# Shaping a nanobody for RelE

The binder covers a patch of strands, loops and helix edges on the addiction module toxin RelE from Actinomycetota, a surface that mixes acidic and hydrophobic side chains.

Target sequence: MSGHFVVGFLNRDVEKEYQKLDGSQRRLVRIAVAKLKTRADEIGTPLHGELAGCKKIKWRNAGLRMVFGIREDGTVEIAEIVAIGRRDRSEVYKTAAERLSKRPAMVEYDGALR

Starting nanobody: QVQLQESGGGLVQPGGSLRLSCAASGGTYYFSRMSWVRQAPGEGREWVSSINWISGSTYYADSVKGRFTIARDNVKNTLYLLMDSLKSDDTAVYYCAKSHSGSRRAPYQHWGQGTQVTVSS

In silico complex, binder last:
Amino acid sequence: MSGHFVVGFLNRDVEKEYQKLDGSQRRLVRIAVAKLKTRADEIGTPLHGELAGCKKIKWRNAGLRMVFGIREDGTVEIAEIVAIGRRDRSEVYKTAAERLSKRPAMVEYDGALR
Amino acid sequence: QVQLQESGGGLVQPGGSLRLSCAASGGTYYFSRMSWVRQAPGEGREWVSSINWISGSTYYADSVKGRFTIARDNVKNTLYLLMDSLKSDDTAVYYCAKSHSGSRRAPYQHWGQGTQVTVSS
């Protein structure tokens, strides 16, 4: 069963990470975003510890990882991308945890991925 | 690990007020939905109120609307339930519960031990 999720970036730093990707890597992220719009609650691998409540998607061949979580604002469910990294897993997870500890303002960004 | 600890329960007369607290530690709170759930003697668990941690959106069971207020302190990571105009039907053990998703459909992953509220004349 598919749902409906608004997909967005946590903040401008995540947007910058996306923009630094090459074209093939950005395409991988856009495909994942399309899946998140309807299946965010079904896809991704749960994270634990300080990132409990987040999930990851990884592209081993591309050396790419994406961390996201699901929240609700009123009746809208939001799949929110917290970090995108091309390096080893520990750096992207440290970045995600750091960003979430700052409690940033939400950025509505669904259209920017086009 | 996420740990939840309730406090503030007690014995109160009908029409009285209480404030419950739930201290939360561990894990991220950004994607959290936190709730109060109560259980009266011989009954199943009944959802009372929820708050989405970051958005601040609040939700109440019909049985408590206008009498109970859920609130949060983002700095202390503490959840509150302000209960006014208490009735004997509000007698229960009150549990704090946390889900790592803001969605109402998501199950609760963590529960506190509960705090007893008794409304009796």

All structures and binding outcomes here are computed, not measured. Numbering runs sequentially along each chain, without an antibody scheme. Each round makes substitutions in the current lead, the best nanobody so far.

## Round 1

Do G to I at position 27 and W to D at 53 help or hurt binding?

Prediction: They hurt.

Binder G27 in CDR1 only grazes target G49 and E50, and binder W53 in CDR2 has no steady partner. The variant cannot be placed reliably, and these sparse contacts do not explain why.

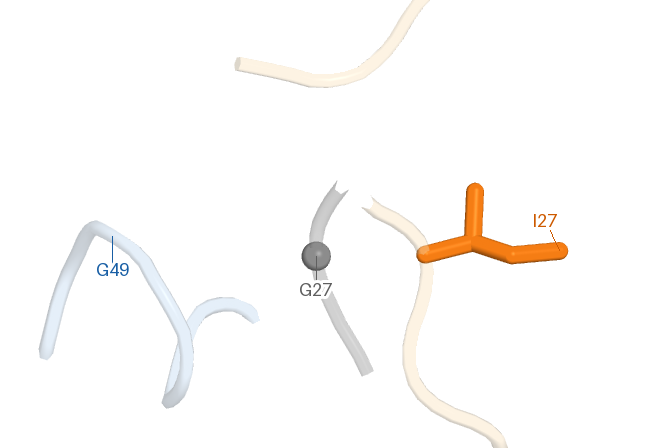
G to I at 27 near target G49, overlaid on the earlier pose, with the old residue gray, the new orange and the target blue. Each close-up shows one of several predicted models, with close polar atoms joined by dashes; the text goes by what most predictions agree on, which may be fewer bonds.

## Round 2

Is binding up, down or flat after Y to D at position 30 and F to Y at 31?

Prediction: Down.

Binder Y30 hydrogen-bonds to target E80, while binder F31 nestles among target residues including I70, V82 and L100. No dependable pose remains. Aspartate may be repelled by target E80.

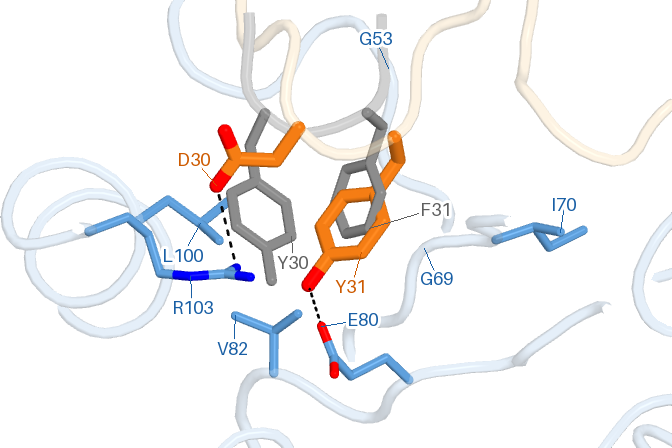
Y to D at 30 and F to Y at 31, with target I70, E80 and L100.

## Round 3

How do S to V at position 55 and R to Y at 104 change affinity?

Prediction: They probably lower it sharply.

Binder S55 hydrogen-bonds to the backbone of target E72, a residue that binder R104 in CDR3 brushes. Removing a hydroxyl and a positive charge beside this acid may explain the variant's uncertain placement.

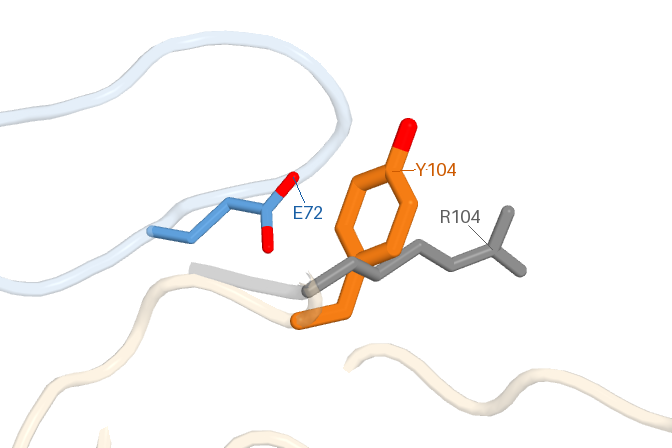
R to Y at 104 near target E72, overlaid on the earlier pose.

## Round 4

Is there any binding benefit from N to T at position 52 and S to D at 103?

Prediction: Yes, and this becomes the current lead.

Binder position 52 skims target E72 either way. Binder 103 trades a hydrogen bond with target E77 for packing against target I70, while bringing a like charge near that glutamate. The contacts do not clearly explain the gain.

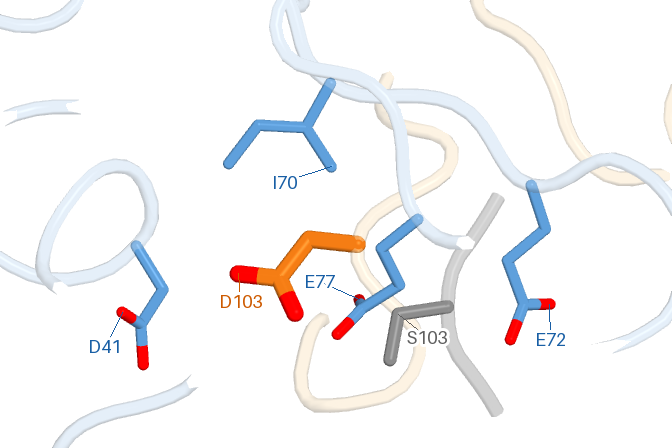
S to D at 103, with target D41, I70, E72 and E77.

## Round 5

True or false: F to Y at position 31 with H to D at 100 would outperform the current lead?

Prediction: True, and both carry forward.

Binder Y31 still packs against target C54, G69, R71 and L100, and adds a hydrogen bond to target E80. Tyrosine plausibly suits a pocket that is both greasy and polar. Binder 100 keeps touching target A52.

The pose also shifts: binder T28 bonds to the backbone of target A52, while binder Y30 leaves target L10 and E80 and meets target S101. Neither substitution earns sole credit.

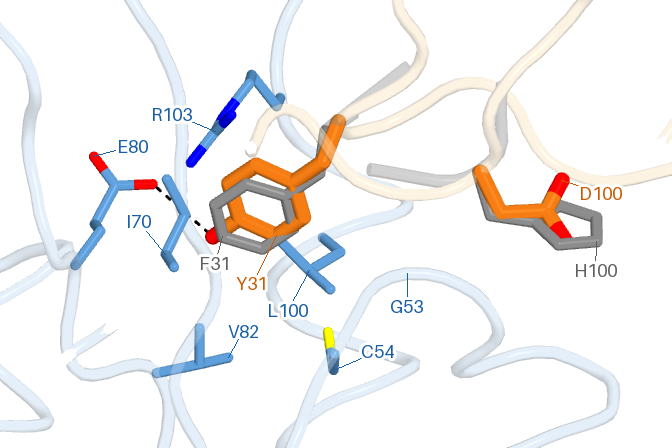
F to Y at 31 and H to D at 100, with target G53, C54, E80 and L100.

## Round 6

Do D to S at position 103 and R to S at 105 help or hurt binding?

Prediction: They hurt badly.

Binder R105 forms salt bridges with target D41 and E77, and binder D103 rests against target D41 and I70. Serine cannot form salt bridges, a likely reason no convincing pose emerges.

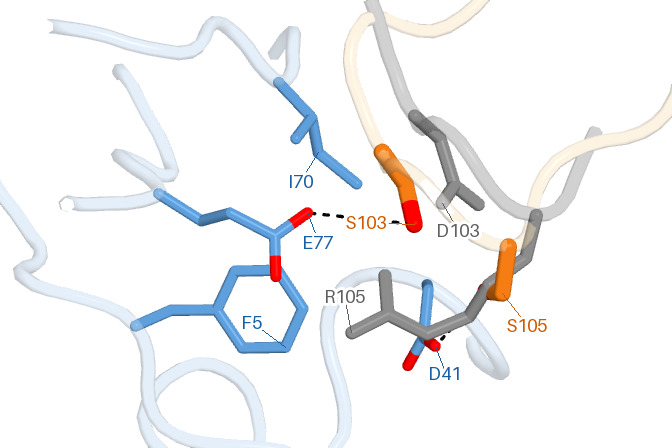
D to S at 103 and R to S at 105, with target D41, I70 and E77.

## Round 7

Is binding up, down or flat after D to H at position 100 and G to L at 102?

Prediction: Far down.

Binder D100 touches target A52, and binder G102 makes a backbone hydrogen bond with target I70. The variant's placement is unresolved. Earlier leads tolerate histidine, so suspicion falls on leucine crowding that close backbone approach.

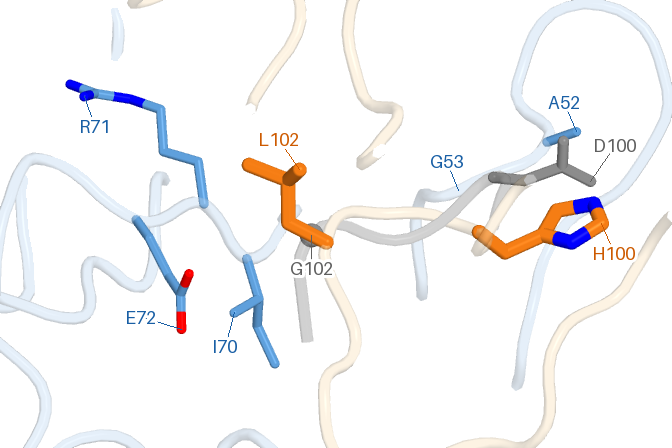
D to H at 100 and G to L at 102 near target A52 and I70, overlaid on the earlier pose.

## Round 8

How do Y to W at position 30 and G to L at 102 change affinity?

Prediction: They probably lower it greatly.

The nanobody docks differently. Binder 30 moves from target L100 and S101 to target G8, F9 and V33. Binder 102 exchanges its backbone bond with target I70 for bonds with target L10 and R71. The added bulk may not fit the previous arrangement.

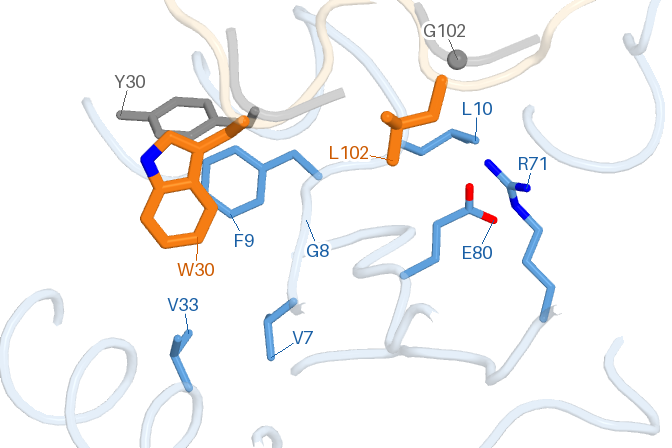
Y to W at 30 and G to L at 102 near target G8, F9 and L10, with the old binder overlaid on the new pose.

## Round 9

Does binding benefit from S to T at position 101 and D to R at 103?

Prediction: No, they are a major liability.

Binder S101 only brushes target G53, and binder D103 lies beside target D41, I70 and E77. Arginine looks attractive near those acids, yet no reliable pose results. Size may matter more than charge here.

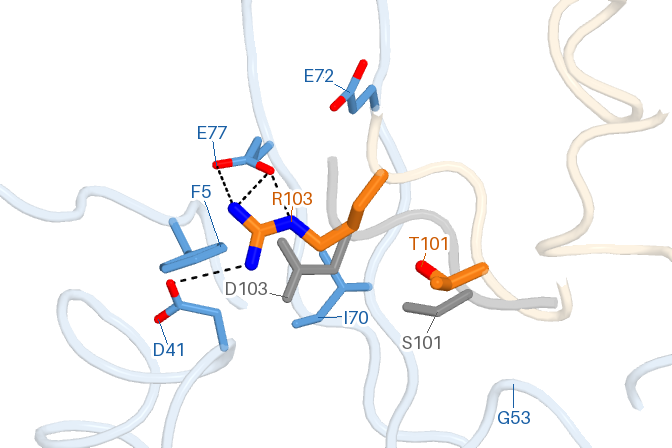
S to T at 101 and D to R at 103, with target D41, G53, I70 and E77.

## Round 10

True or false: T to L at position 52 with Y to F at 59 would beat the current lead?

Prediction: False, it would fall far behind.

Binder T52 grazes target E72, and binder Y59 hydrogen-bonds to the backbone of target G74. The variant has no clear placement, perhaps because purely hydrophobic side chains suit this polar edge poorly.

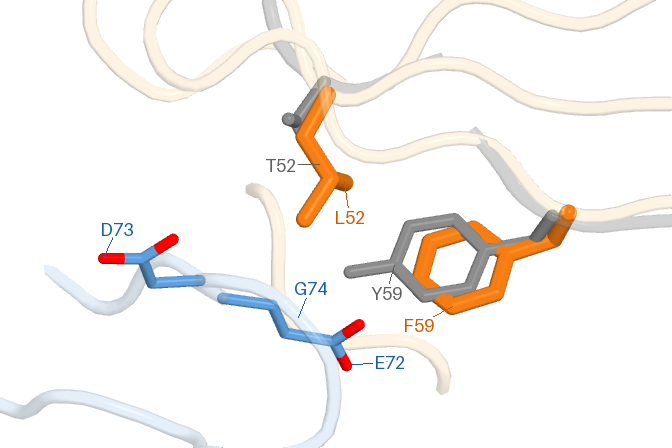
T to L at 52 and Y to F at 59, with target E72, D73 and G74.

## Round 11

Do Y to N at position 30 and Y to T at 31 help or hurt binding?

Prediction: They hurt severely.

Binder Y30 leans on target L100 and S101, while binder Y31 fills the pocket beside target E80. The pose becomes uncertain. Threonine is probably too short to replace the ring's packing and hydrogen bond.

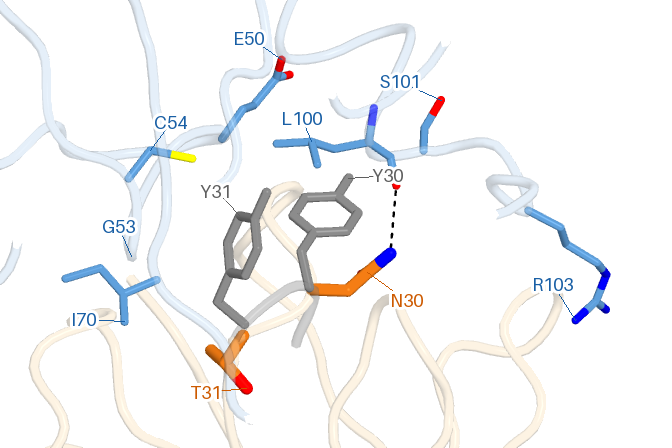
Y to N at 30 and Y to T at 31, with target C54, I70, L100 and S101.

## Round 12

Is binding up, down or flat after Y to W at position 30 and Y to K at 31?

Prediction: Steeply down.

The same tyrosine contacts are at stake, and again no trustworthy pose appears. Lysine could pair with target E80, but its flexible chain is probably a poor replacement for an aromatic face.

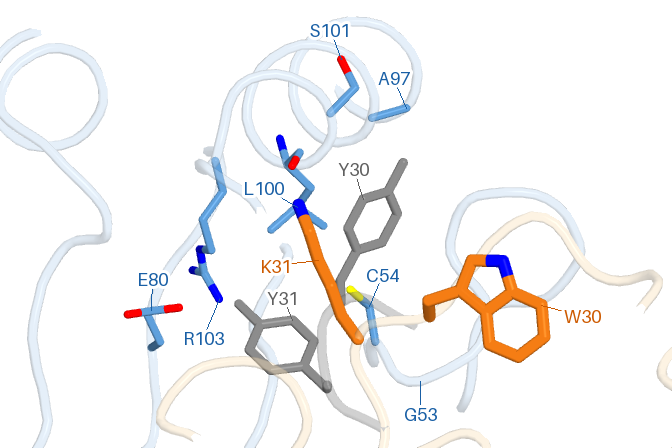
Y to W at 30 and Y to K at 31 near target C54, E80 and L100, overlaid on the earlier pose.

## Round 13

How do G to D at position 56 and G to Y at 102 change affinity?

Prediction: They probably reduce it drastically.

Binder G56 has no lasting contact, whereas binder G102 meets the backbone of target I70. The variant cannot be positioned reliably. Crowding at 102 is plausible, though aspartate may contribute.

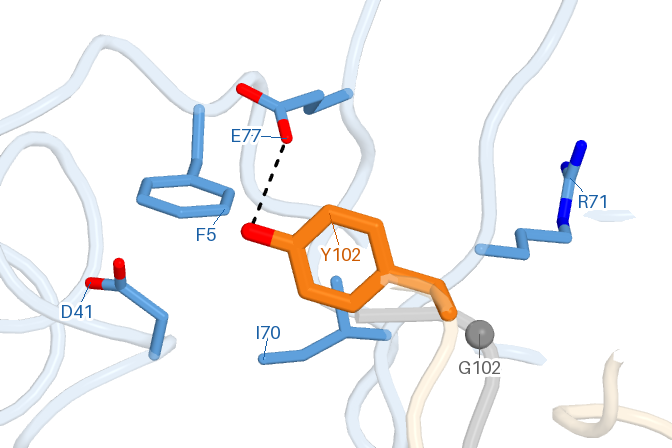
G to Y at 102, with target D41, I70, R71 and E77.

## Round 14

Is there any binding benefit from D to L at position 100 and G to K at 102?

Prediction: None, they are a liability.

The pose shifts, taking binder 100 from target A52 to target P46, G53 and K55. Binder K102 gains a salt bridge with target E77 but loses the backbone bond with target I70. The new contacts apparently do not repay that loss.

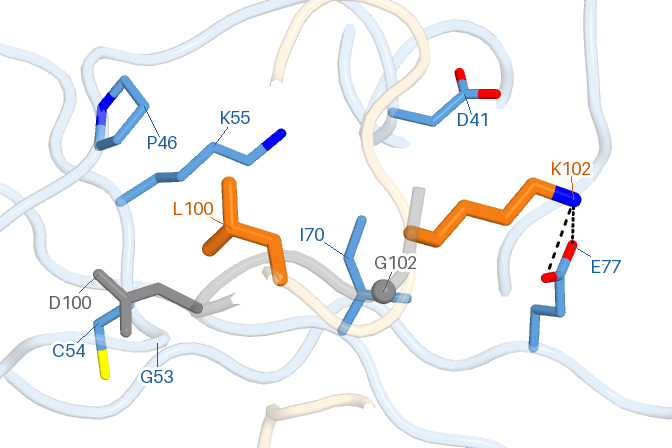
D to L at 100 and G to K at 102 near target K55, I70 and E77, with the old binder overlaid on the new pose.

## Round 15

True or false: G to Y at position 102 with R to Y at 104 would outperform the current lead?

Prediction: False, it would do far worse.

In the current lead, binder R104 forms salt bridges with target E72 and E77. The variant removes that charge and may obstruct binder 102's approach to target I70. No credible pose is found.

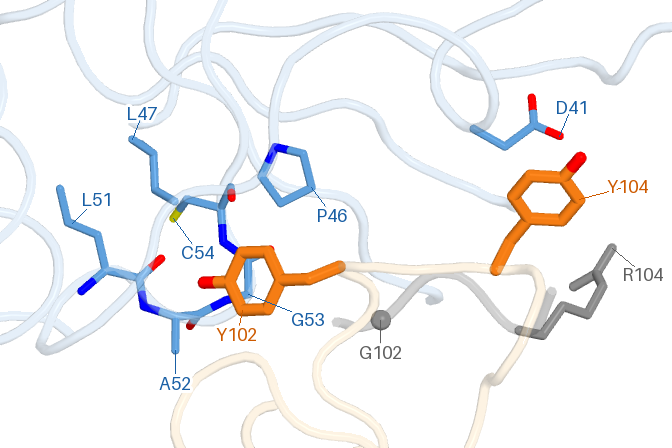
G to Y at 102 and R to Y at 104, with target D41, P46 and A52, overlaid on the earlier pose.

## Round 16

Do Y to F at position 59 and D to S at 103 help or hurt binding?

Prediction: They hurt greatly.

Binder 59 loses the hydroxyl that bonds to target G74, and binder 103 loses the aspartate resting on target D41 and I70. Either could account for the unsettled pose.

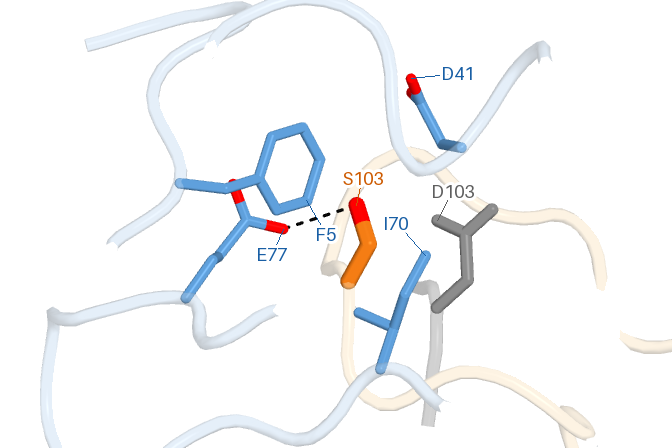
D to S at 103, with target F5, D41, I70 and E77.

## Round 17

Is binding up, down or flat after Y to N at position 30 and Y to K at 59?

Prediction: Up, making this the current lead.

Binder N30 retains contact with target L100 and adds a backbone hydrogen bond to target R103. Binder K59 swaps the bond to target G74 for a salt bridge with target E72, a plausible match for this acidic edge.

Elsewhere, binder I54 gains a backbone bond with target M106, the binder's framework N74 meets target A105, and binder S55 loses its bond to target E72. The credit cannot be divided between the substitutions.

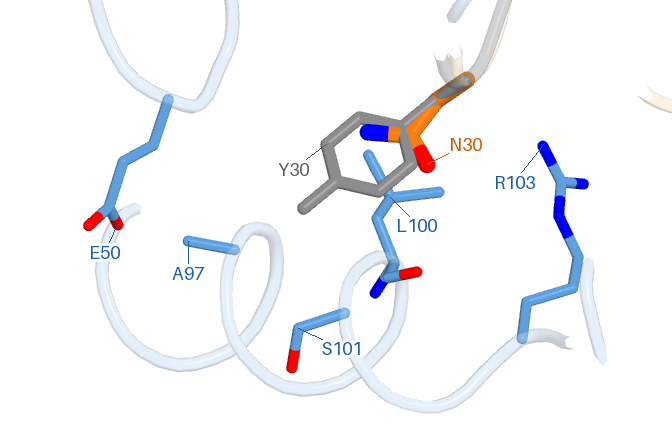
Y to N at 30, with target L100, S101 and R103.

## Round 18

How do Y to F at position 31 and I to G at 54 change affinity?

Prediction: They probably lower it sharply.

Binder F31 still fills the pocket but cannot hydrogen-bond to target E80. Binder G54 lets go of target R103 and M106, perhaps because glycine loosens the loop. Binder S55 regains its bond to target E72, apparently without compensating. Either substitution could be responsible.

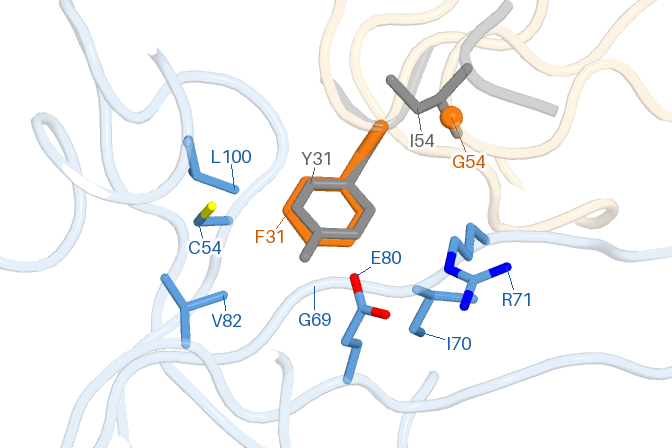
Y to F at 31 and I to G at 54, with target C54, E80, V82 and L100.

## What this target wants

The best design is the round 17 variant, predicted to bind far better than the start, with moderate confidence in its interface. It carries N30, Y31, T52, K59, D100 and D103.

Final sequence: QVQLQESGGGLVQPGGSLRLSCAASGGTYNYSRMSWVRQAPGEGREWVSSITWISGSTKYADSVKGRFTIARDNVKNTLYLLMDSLKSDDTAVYYCAKSDSGDRRAPYQHWGQGTQVTVSS

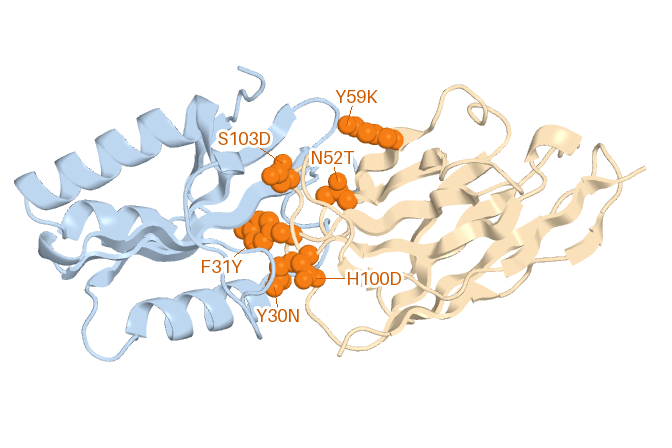
The final complex, with the target pale blue, the binder pale orange and side chains that differ from the start as orange spheres.

In CDR1, the predictions favor tyrosine at binder 31, combining aromatic packing with a hydrogen bond to target E80. The smaller, polar binder T28 and N30 add hydrogen bonds nearby. In CDR2, they favor isoleucine at 54 against the target's tail, serine at 57 bonding to target G74, and lysine at 59 facing target E72.

In CDR3, they favor glycine at 102 for backbone pairing with target I70, and arginines at 104 and 105 for target D41, E72 and E77. Aspartates at binder 100 and 103 also belong to the favored combination, although contacts do not fully explain why.

Because the substitutions come in pairs, lessons about single positions are inferences. The predictions argue against losing the ring at binder 31, phenylalanine at 59, bulk at 102, serine or arginine at 103, and removing the positive charge at 104 or 105.